# A nanobody against a Tessaracoccus glutaredoxin family protein

The nanobody covers a surface built from a strand, the loop that follows it, a second loop nearby and parts of two helices. This patch of the target, a glutaredoxin family protein from Tessaracoccus, mixes aromatic rings with acidic side chains. Nothing here comes from an assay: the structures and all effects on binding are a model's predictions.

Target sequence: MAPAARVRLLTRSGCHLCEDAERIVQRTCQARGATYALVDVDSDEALKAEFSDHVPVLIIDDVVRSYWFVDEAALANWL

Starting nanobody: QVQLVESGGGLVQAGGSLRLSCVVSGSTLSDYDIGWYRQAPGKQRELVAAIQENGIIGYVDSVKGRFTISKDNAKKTVYLQMNSLKPEDTADYFCNLGTPTRPDLSVWGQGTQVTVSS

Backbone model:
């Protein structure tokens, strides 16, 4: 099944770095006509086990692209 | 098995400098993202800086302009140059290795202590 949004940003409650990453994702997706979704990494045990050390995690078209920091130019190139 | 070993910590006066090293063994460095974390007593572990395999670098606001992350692929080493150190930089510093192509991979070092006296 295809995901509902092309871009997913895995985040955690109380994560200030995640807020910074979302700001970039929101801005870039809007400029490129793409949609994104936030995914709470703690809502799924597999996600929590796999990604807790690397939040925020950027996933595009079901491919993990980056950890921690979102580079706006790189994101635009993947879209 | 991939291992990380940190070094370069120590006691330094405020305003001083230290250079931390994170040596990767059991694999090459070039295909991995490396992040430096720190943890002060009683505090949560927090990311400080990261260098992605493609060379993209990021810093948290509290260290921008003072800390510089770099890597040497031939020596399998990631460095954290810490300048203008402040007492709030006192922490145990850890490096973490991962890569988006293997999302289940996360390797930690054992840490190196940095103590900044006023």
């Amino acid at each position: 099944m295809a995901p509902a949004a092309r871009v997913r940003l895995l985040t955690r409650s109380g994560c200030h770095l995640c807020e910074d990453a979302e700001r970039i994702v929101q801005r870039t997706c809007q400029a490129r006509g793409a949609t994104y979704a936030l995914v709470d990494v703690d809502s799924d045990e597999a996600l929590k086990a796999e990604f807790s050390d690397h939040v925020p995690v950027l996933i595009i078209d079901d491919v993990v692209r980056s950890y921690w920091f979102v580079d706006e130019a790189a994101l635009a190139n993947w879209l | 098995q991939v291992q990380l070993v940190e070094s370069g910590g120590g006691l330094v006066q405020a305003g001083g400098s230290l250079r931390l090293s994170c040596v990767v063994s059991g694999s090459t460095l070039s295909d991995y993202d490396i992040g430096w974390y720190r943890q002060a007593p009683g505090k949560q572990r927090e990311l400080v800086a990261a260098i992605q395999e493609n060379g993209i670098i990021g810093y948290v606001d509290s260290v921008k302009g003072r800390f510089t992350i770099s890597k040497d692929n031939a020596k399998k080493t990631v460095y954290l140059q810490m300048n203008s150190l402040k007492p709030e930089d006192t922490a145990d510093y850890f490096c973490n290795l991962g890569t988006p192509t293997r999302p289940d991979l996360s390797v930690w070092g054992q840490g190196t202590q940095v103590t900044v006296s006023s």

Numbering is sequential along each chain and follows no antibody scheme. Each design is compared with the parent sequence, meaning the best one so far.

At the outset, the binder's framework and CDR2 gather around target Trp68 and Phe69. CDR3 lies along the target strand from Val64 to Tyr67 and also reaches Glu50, Phe51, Asp53 and His54.

## Around the base of CDR3

What happens when G35D in CDR1 is combined with D104S in CDR3? The design ranks far lower. In the parent sequence, binder Gly35 only grazes target Trp68, and binder Asp104 only grazes target Glu50. The variant has no reliable pose, so its contacts are unknown. A carboxylate may be hard to accommodate beside the tryptophan ring, but this pair cannot show which swap is responsible. Neither is kept.

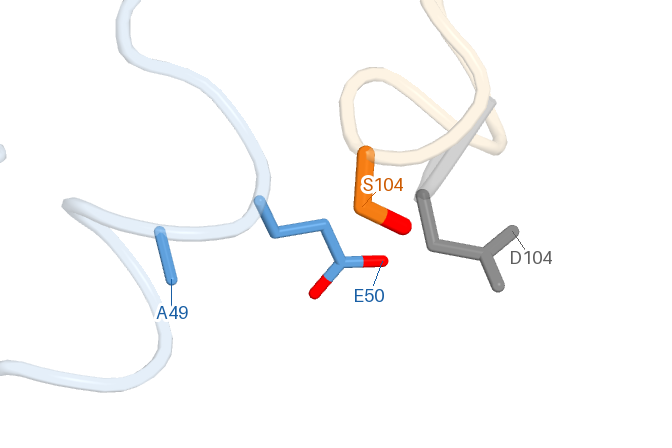
The D104S swap near target Ala49 and Glu50, with the variant laid onto the earlier design's pose, the old side chain in gray, the new one in orange and target residues in blue. In every panel, a dashed line is a polar contact in that particular model; the text goes by what most predictions agree on, which may be fewer bonds.

How does N96Q, at the start of CDR3, affect binding? Predicted affinity decreases sharply. Binder Asn96 hydrogen-bonds to target His54, whereas the glutamine variant cannot be placed with confidence. Glutamine offers the same amide one carbon farther out, which may misalign it, although the size of the loss is unexplained. Asn96 stays.

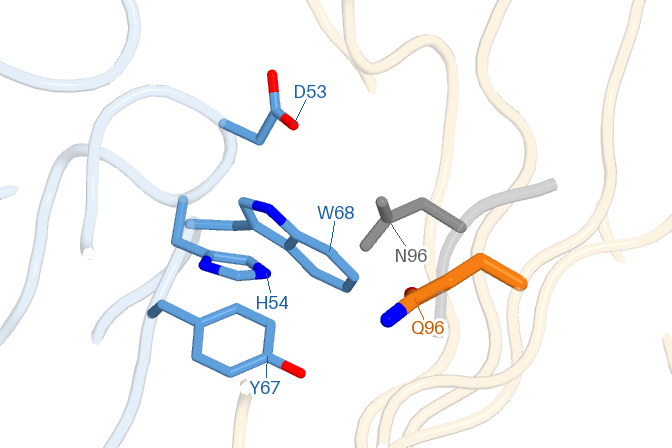
The N96Q swap with target Asp53, His54, Tyr67 and Trp68.

What about N96Y at the same position? This swap is predicted to be neutral. Binder Tyr96 still hydrogen-bonds to target His54 and adds packing against His54 and Trp68, so a large side chain can fit here. Around target Asp53, the binder gains a salt bridge from Arg45 and packing from Tyr37 but loses hydrogen bonds from Ser106 and Trp108. The gains and losses plausibly cancel, and the parent sequence is unchanged.

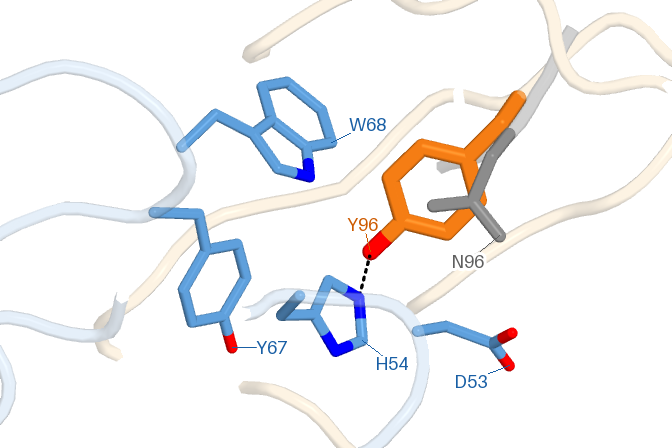
The N96Y swap with target Asp53, His54, Tyr67 and Trp68.

Where does a design with both N96T and P100E rank? It ranks much lower, and no dependable pose emerges. The swaps replace the binder's partner for target His54 and the proline that rests on the target strand from Val64 to Tyr67. Threonine may be too short to reach the histidine, and glutamate puts a charge where a nonpolar ring was packed. Either could matter, and both are dropped.

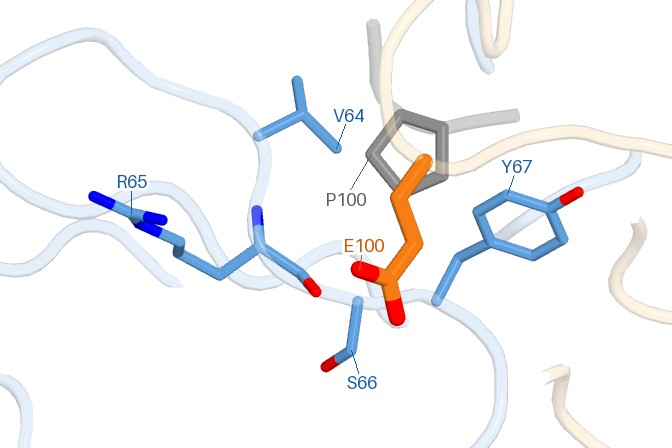
The P100E swap with target Val64, Arg65, Ser66 and Tyr67.

What does G35R do by itself? It is predicted to be strongly deleterious. The binder's glycine makes only glancing contact with target Trp68, and the arginine variant has no trustworthy pose. Since both designs with a charged residue here fare badly, a reasonable inference is that glycine leaves room for the tryptophan, and that a larger, charged group intrudes. Gly35 is retained.

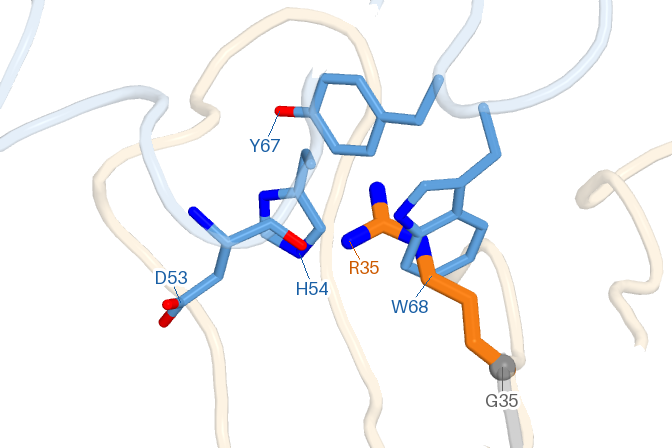
The G35R swap with target Asp53, His54, Tyr67 and Trp68, the variant laid onto the earlier design's pose.

## The edges of the interface

How does L105R in CDR3 compare with the parent sequence? It ranks lower. Binder Leu105 scarcely meets target His54, and the model cannot settle on a pose for the arginine variant. So faint a contact does not explain the result. The leucine may instead support the shape of CDR3, and it stays.

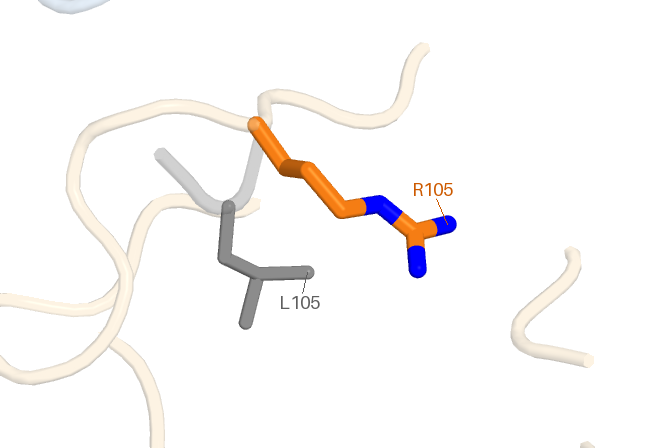
The L105R swap, with no target residue close enough to be drawn.

What follows from P103A, in the same loop? Predicted affinity decreases. Binder Pro103 packs against Glu50 and Phe51 on a target helix, while the placement of the alanine variant is uncertain. Proline both restricts the backbone and offers a nonpolar ring to the phenylalanine, so alanine probably gives up some rigidity and some contact surface. The swap is discarded.

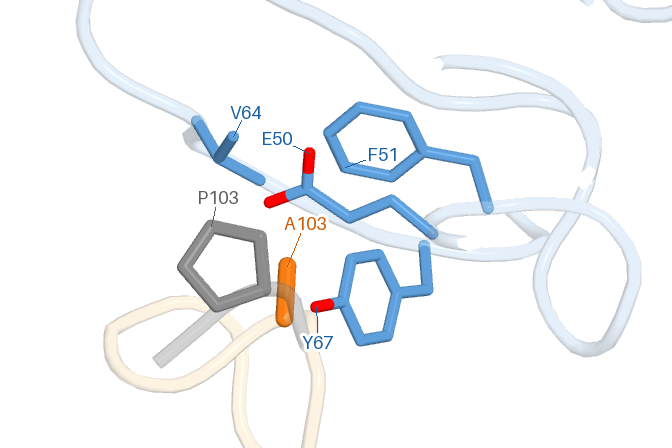
The P103A swap with target Glu50, Phe51, Val64 and Tyr67.

What is the effect of I56Y in CDR2? The swap is predicted to be beneficial. Binder Ile56 packs only on target Asp71, whereas the tyrosine extends across Phe69, Val70 and Asp71. A broad ring with a polar tip seems suited to a loop where nonpolar side chains sit beside an acid. Tyr56 becomes part of the parent sequence.

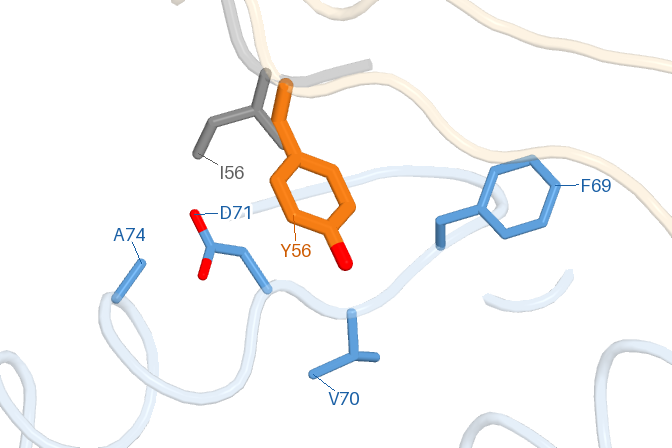
The I56Y swap with target Phe69, Val70, Asp71 and Ala74.

## CDR3 around target His54

How do N96H and S106R fare together? The design ranks lower. Binder His96 keeps the hydrogen bond to target His54 and adds packing on Trp68. Binder Ser106 packs on and hydrogen-bonds to target Asp53, but arginine leaves that partner, lies against His54 and bonds to Tyr67 and the backbone of Glu50.

Other contacts appear, including a salt bridge from binder Arg45 to target Asp53. However, binder Leu47, Tyr56 and Pro103 lose their packing on target Leu17, Val70 and Phe51, respectively. Those nonpolar losses may outweigh the gains, though neither swap can be singled out. The parent sequence stands.

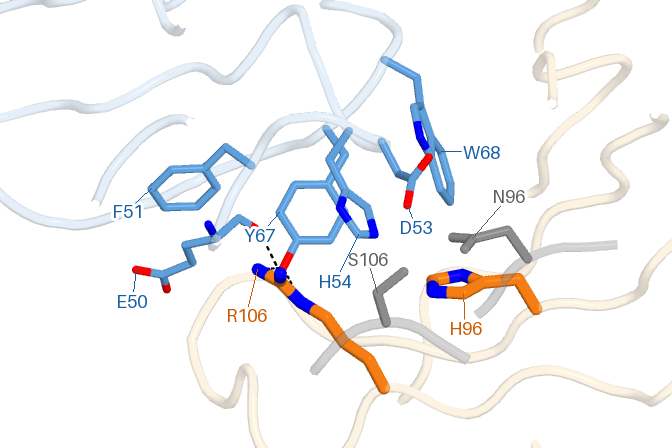
The S106R and N96H swaps with target Glu50, Phe51, Asp53, His54, Tyr67 and Trp68.

What comes of pairing N96I with T99M? The rank is essentially unchanged. Binder Ile96 gives up the hydrogen bond to target His54 and packs on Asp53 and Trp68 instead. Binder Met99 bonds to target Tyr67 through its own backbone, just as threonine does. Elsewhere, binder Asp33 gains contacts with target Tyr67 and Trp68, while Pro100 and Ser106 lose some packing. The His54 bond thus appears replaceable, at least in this pairing, but neither swap is carried forward.

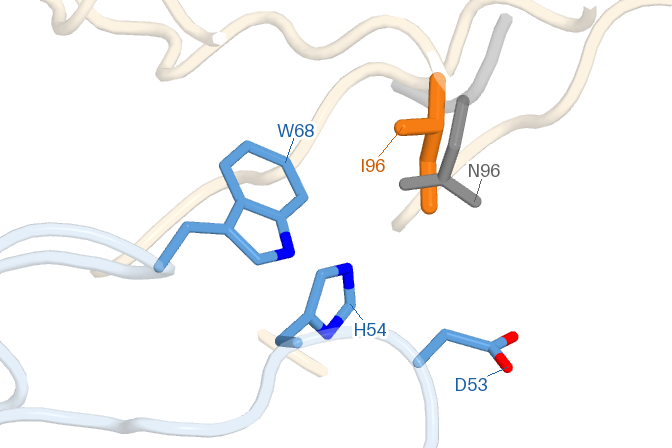
The N96I swap with target Asp53, His54 and Trp68.

Does G98V change the prediction? Predicted affinity stays about the same. Binder Gly98 merely brushes target His54 and Tyr67, whereas valine packs on both and on Trp68. Binder Asp33 also engages target Tyr67, but Ser106 loses its hold on target Asp53 and Pro100 its packing on Arg65. Filling this space seems to trade one set of contacts for another, and Gly98 remains.

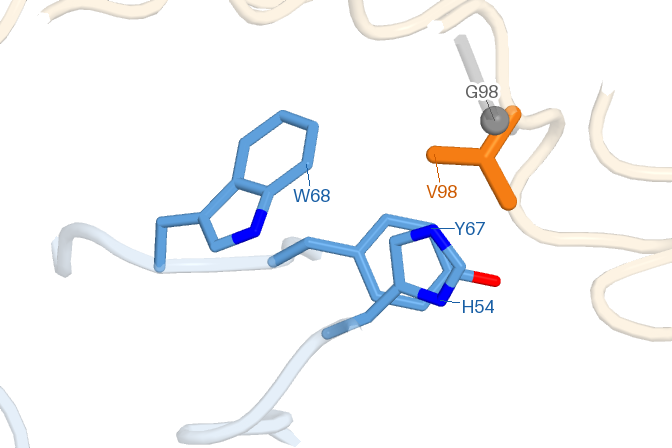
The G98V swap with target His54, Tyr67 and Trp68.

How is L105V predicted to behave? It is deleterious in the model. Like leucine, the binder's valine hardly contacts target His54. Binder Pro100 loses its packing on target Tyr67, while Asp33 gains a hydrogen bond to that residue's backbone and Asp61 no longer sits near the like charge of target Asp20. These mixed changes give no clear explanation. With arginine also ranking lower, an indirect role for leucine in shaping the loop is plausible, and it is kept.

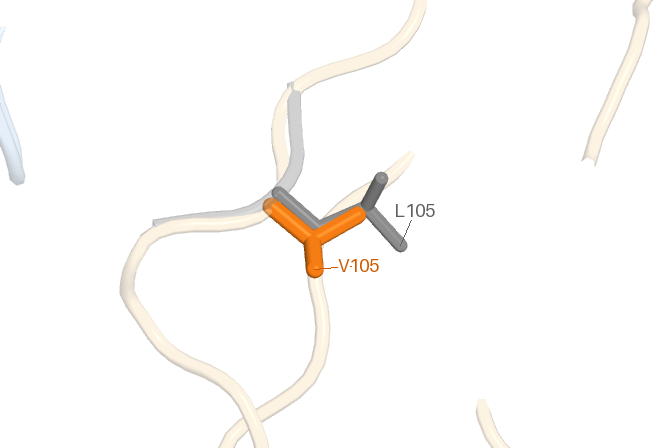
The L105V swap, with no target residue near enough to appear.

## CDR3 along the target strand and helix

What does P100L do to the binder? Predicted affinity increases. In the current parent sequence, binder Pro100 packs on target Val64, Arg65 and Tyr67. Leucine covers these and Ser66 as well, and binder Asp33 gains packing on Tyr67. A larger, more flexible nonpolar side chain probably fits the strand more closely. Leu100 joins Tyr56 in the parent sequence.

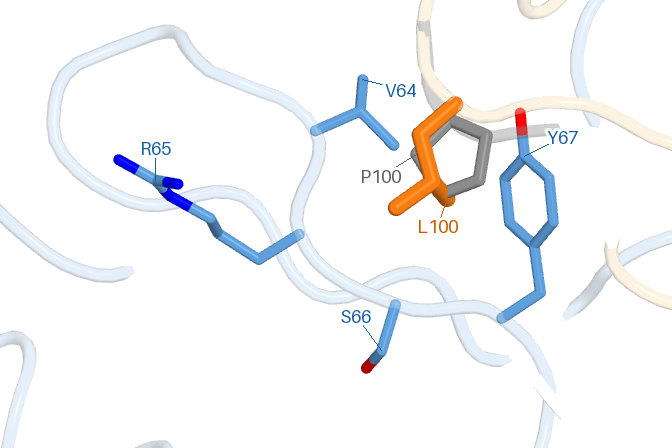
The P100L swap with target Val64, Arg65, Ser66 and Tyr67.

Where does the combination of T99D and D104G rank? It ranks higher, although the contacts are unchanged and do not explain why. Binder residue 99 keeps its backbone hydrogen bond to target Tyr67, and residue 104 remains at the fringe of target Glu50. Glycine may ease a turn or remove mild repulsion from the glutamate, and aspartate may influence the loop's shape. Neither can be credited alone, and both are carried forward.

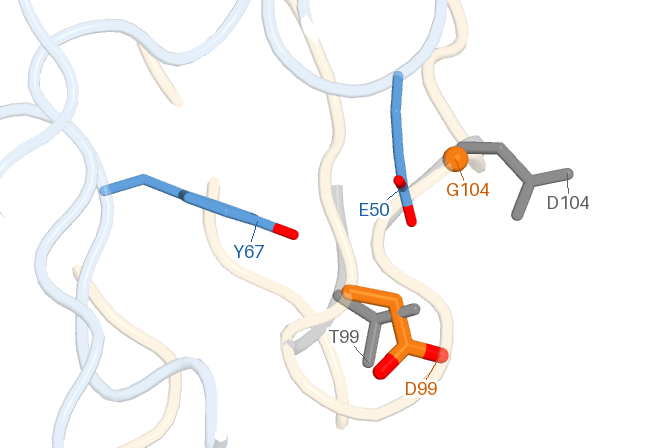
The T99D and D104G swaps with target Glu50 and Tyr67.

What difference does L100I make? The swap is predicted to be neutral. In this parent sequence, binder Leu100 packs on target Arg65, Ser66 and Tyr67, and isoleucine also reaches Val64. That contact comes and goes between models of the leucine design, so it may count for little. The strand seems to accept either aliphatic shape, and Leu100 stays.

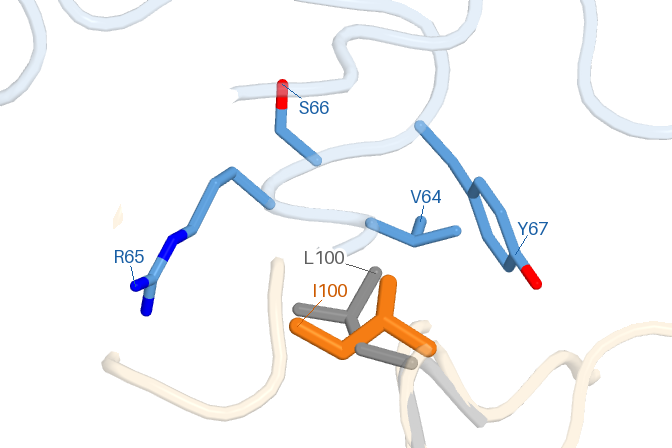
The L100I swap with target Val64, Arg65, Ser66 and Tyr67.

How does G104T affect the design? Predicted affinity decreases. Binder Thr104 packs on target Glu50, which glycine only skims, and binder Asp33 gains a hydrogen bond to the backbone of target Tyr67. Added contacts do not account for a lower rank. A branched side chain may restrict a backbone shape that glycine allows, and Gly104 is retained.

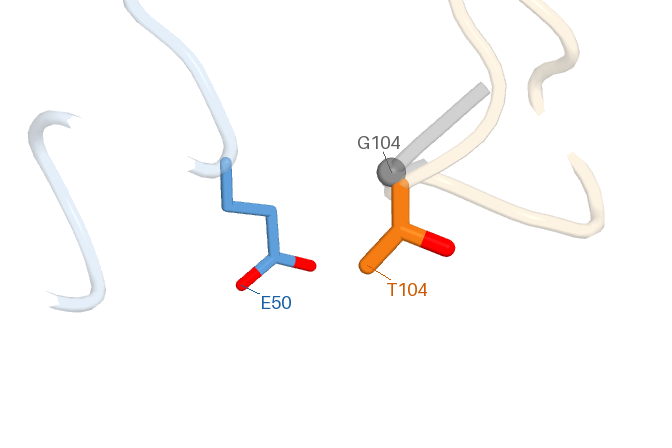
The G104T swap with target Glu50.

## The complex as a whole

The best design carries I56Y, T99D, P100L and D104G. It ranks far higher than the starting nanobody, and its interface is predicted with confidence.

Final nanobody: QVQLVESGGGLVQAGGSLRLSCVVSGSTLSDYDIGWYRQAPGKQRELVAAIQENGYIGYVDSVKGRFTISKDNAKKTVYLQMNSLKPEDTADYFCNLGDLTRPGLSVWGQGTQVTVSS

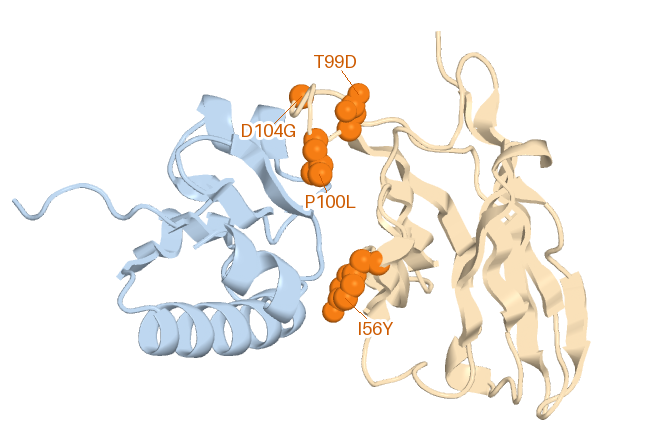
The whole final complex, with the target in pale blue, the binder in pale orange and the side chains that differ from the start as orange spheres.

## What this target wants from a binder

The predictions favor nonpolar and aromatic cover for the target's strand and the loop after it. On the binder, that means tyrosine at 56 against target Val70 and Asp71, and leucine or isoleucine at 100 along the strand. Proline at 103 suits target Glu50 and Phe51. Binder Tyr37, Leu47 and Ala50 enclose target Trp68, with the latter two also meeting Phe69, although none of these is varied here.

The modelled polar anchors are binder Tyr37, Ser106 and Trp108 at target Asp53, binder Gln52 at the backbone of target Tyr67 and Phe69, and binder Asn96 at target His54. Tyrosine serves about as well at 96. Binder position 99 bonds to target Tyr67 through its backbone and appears to accept varied side chains.

The predictions also favor keeping glycine at binder positions 35 and 104 and leucine at 105, although these make little direct contact. They argue against charged side chains at 35, glutamine at 96, alanine at 103, threonine at 104, and arginine or valine at 105. Extra contacts tend to bring no predicted gain when they displace existing ones around target Asp53 or loosen the nonpolar packing.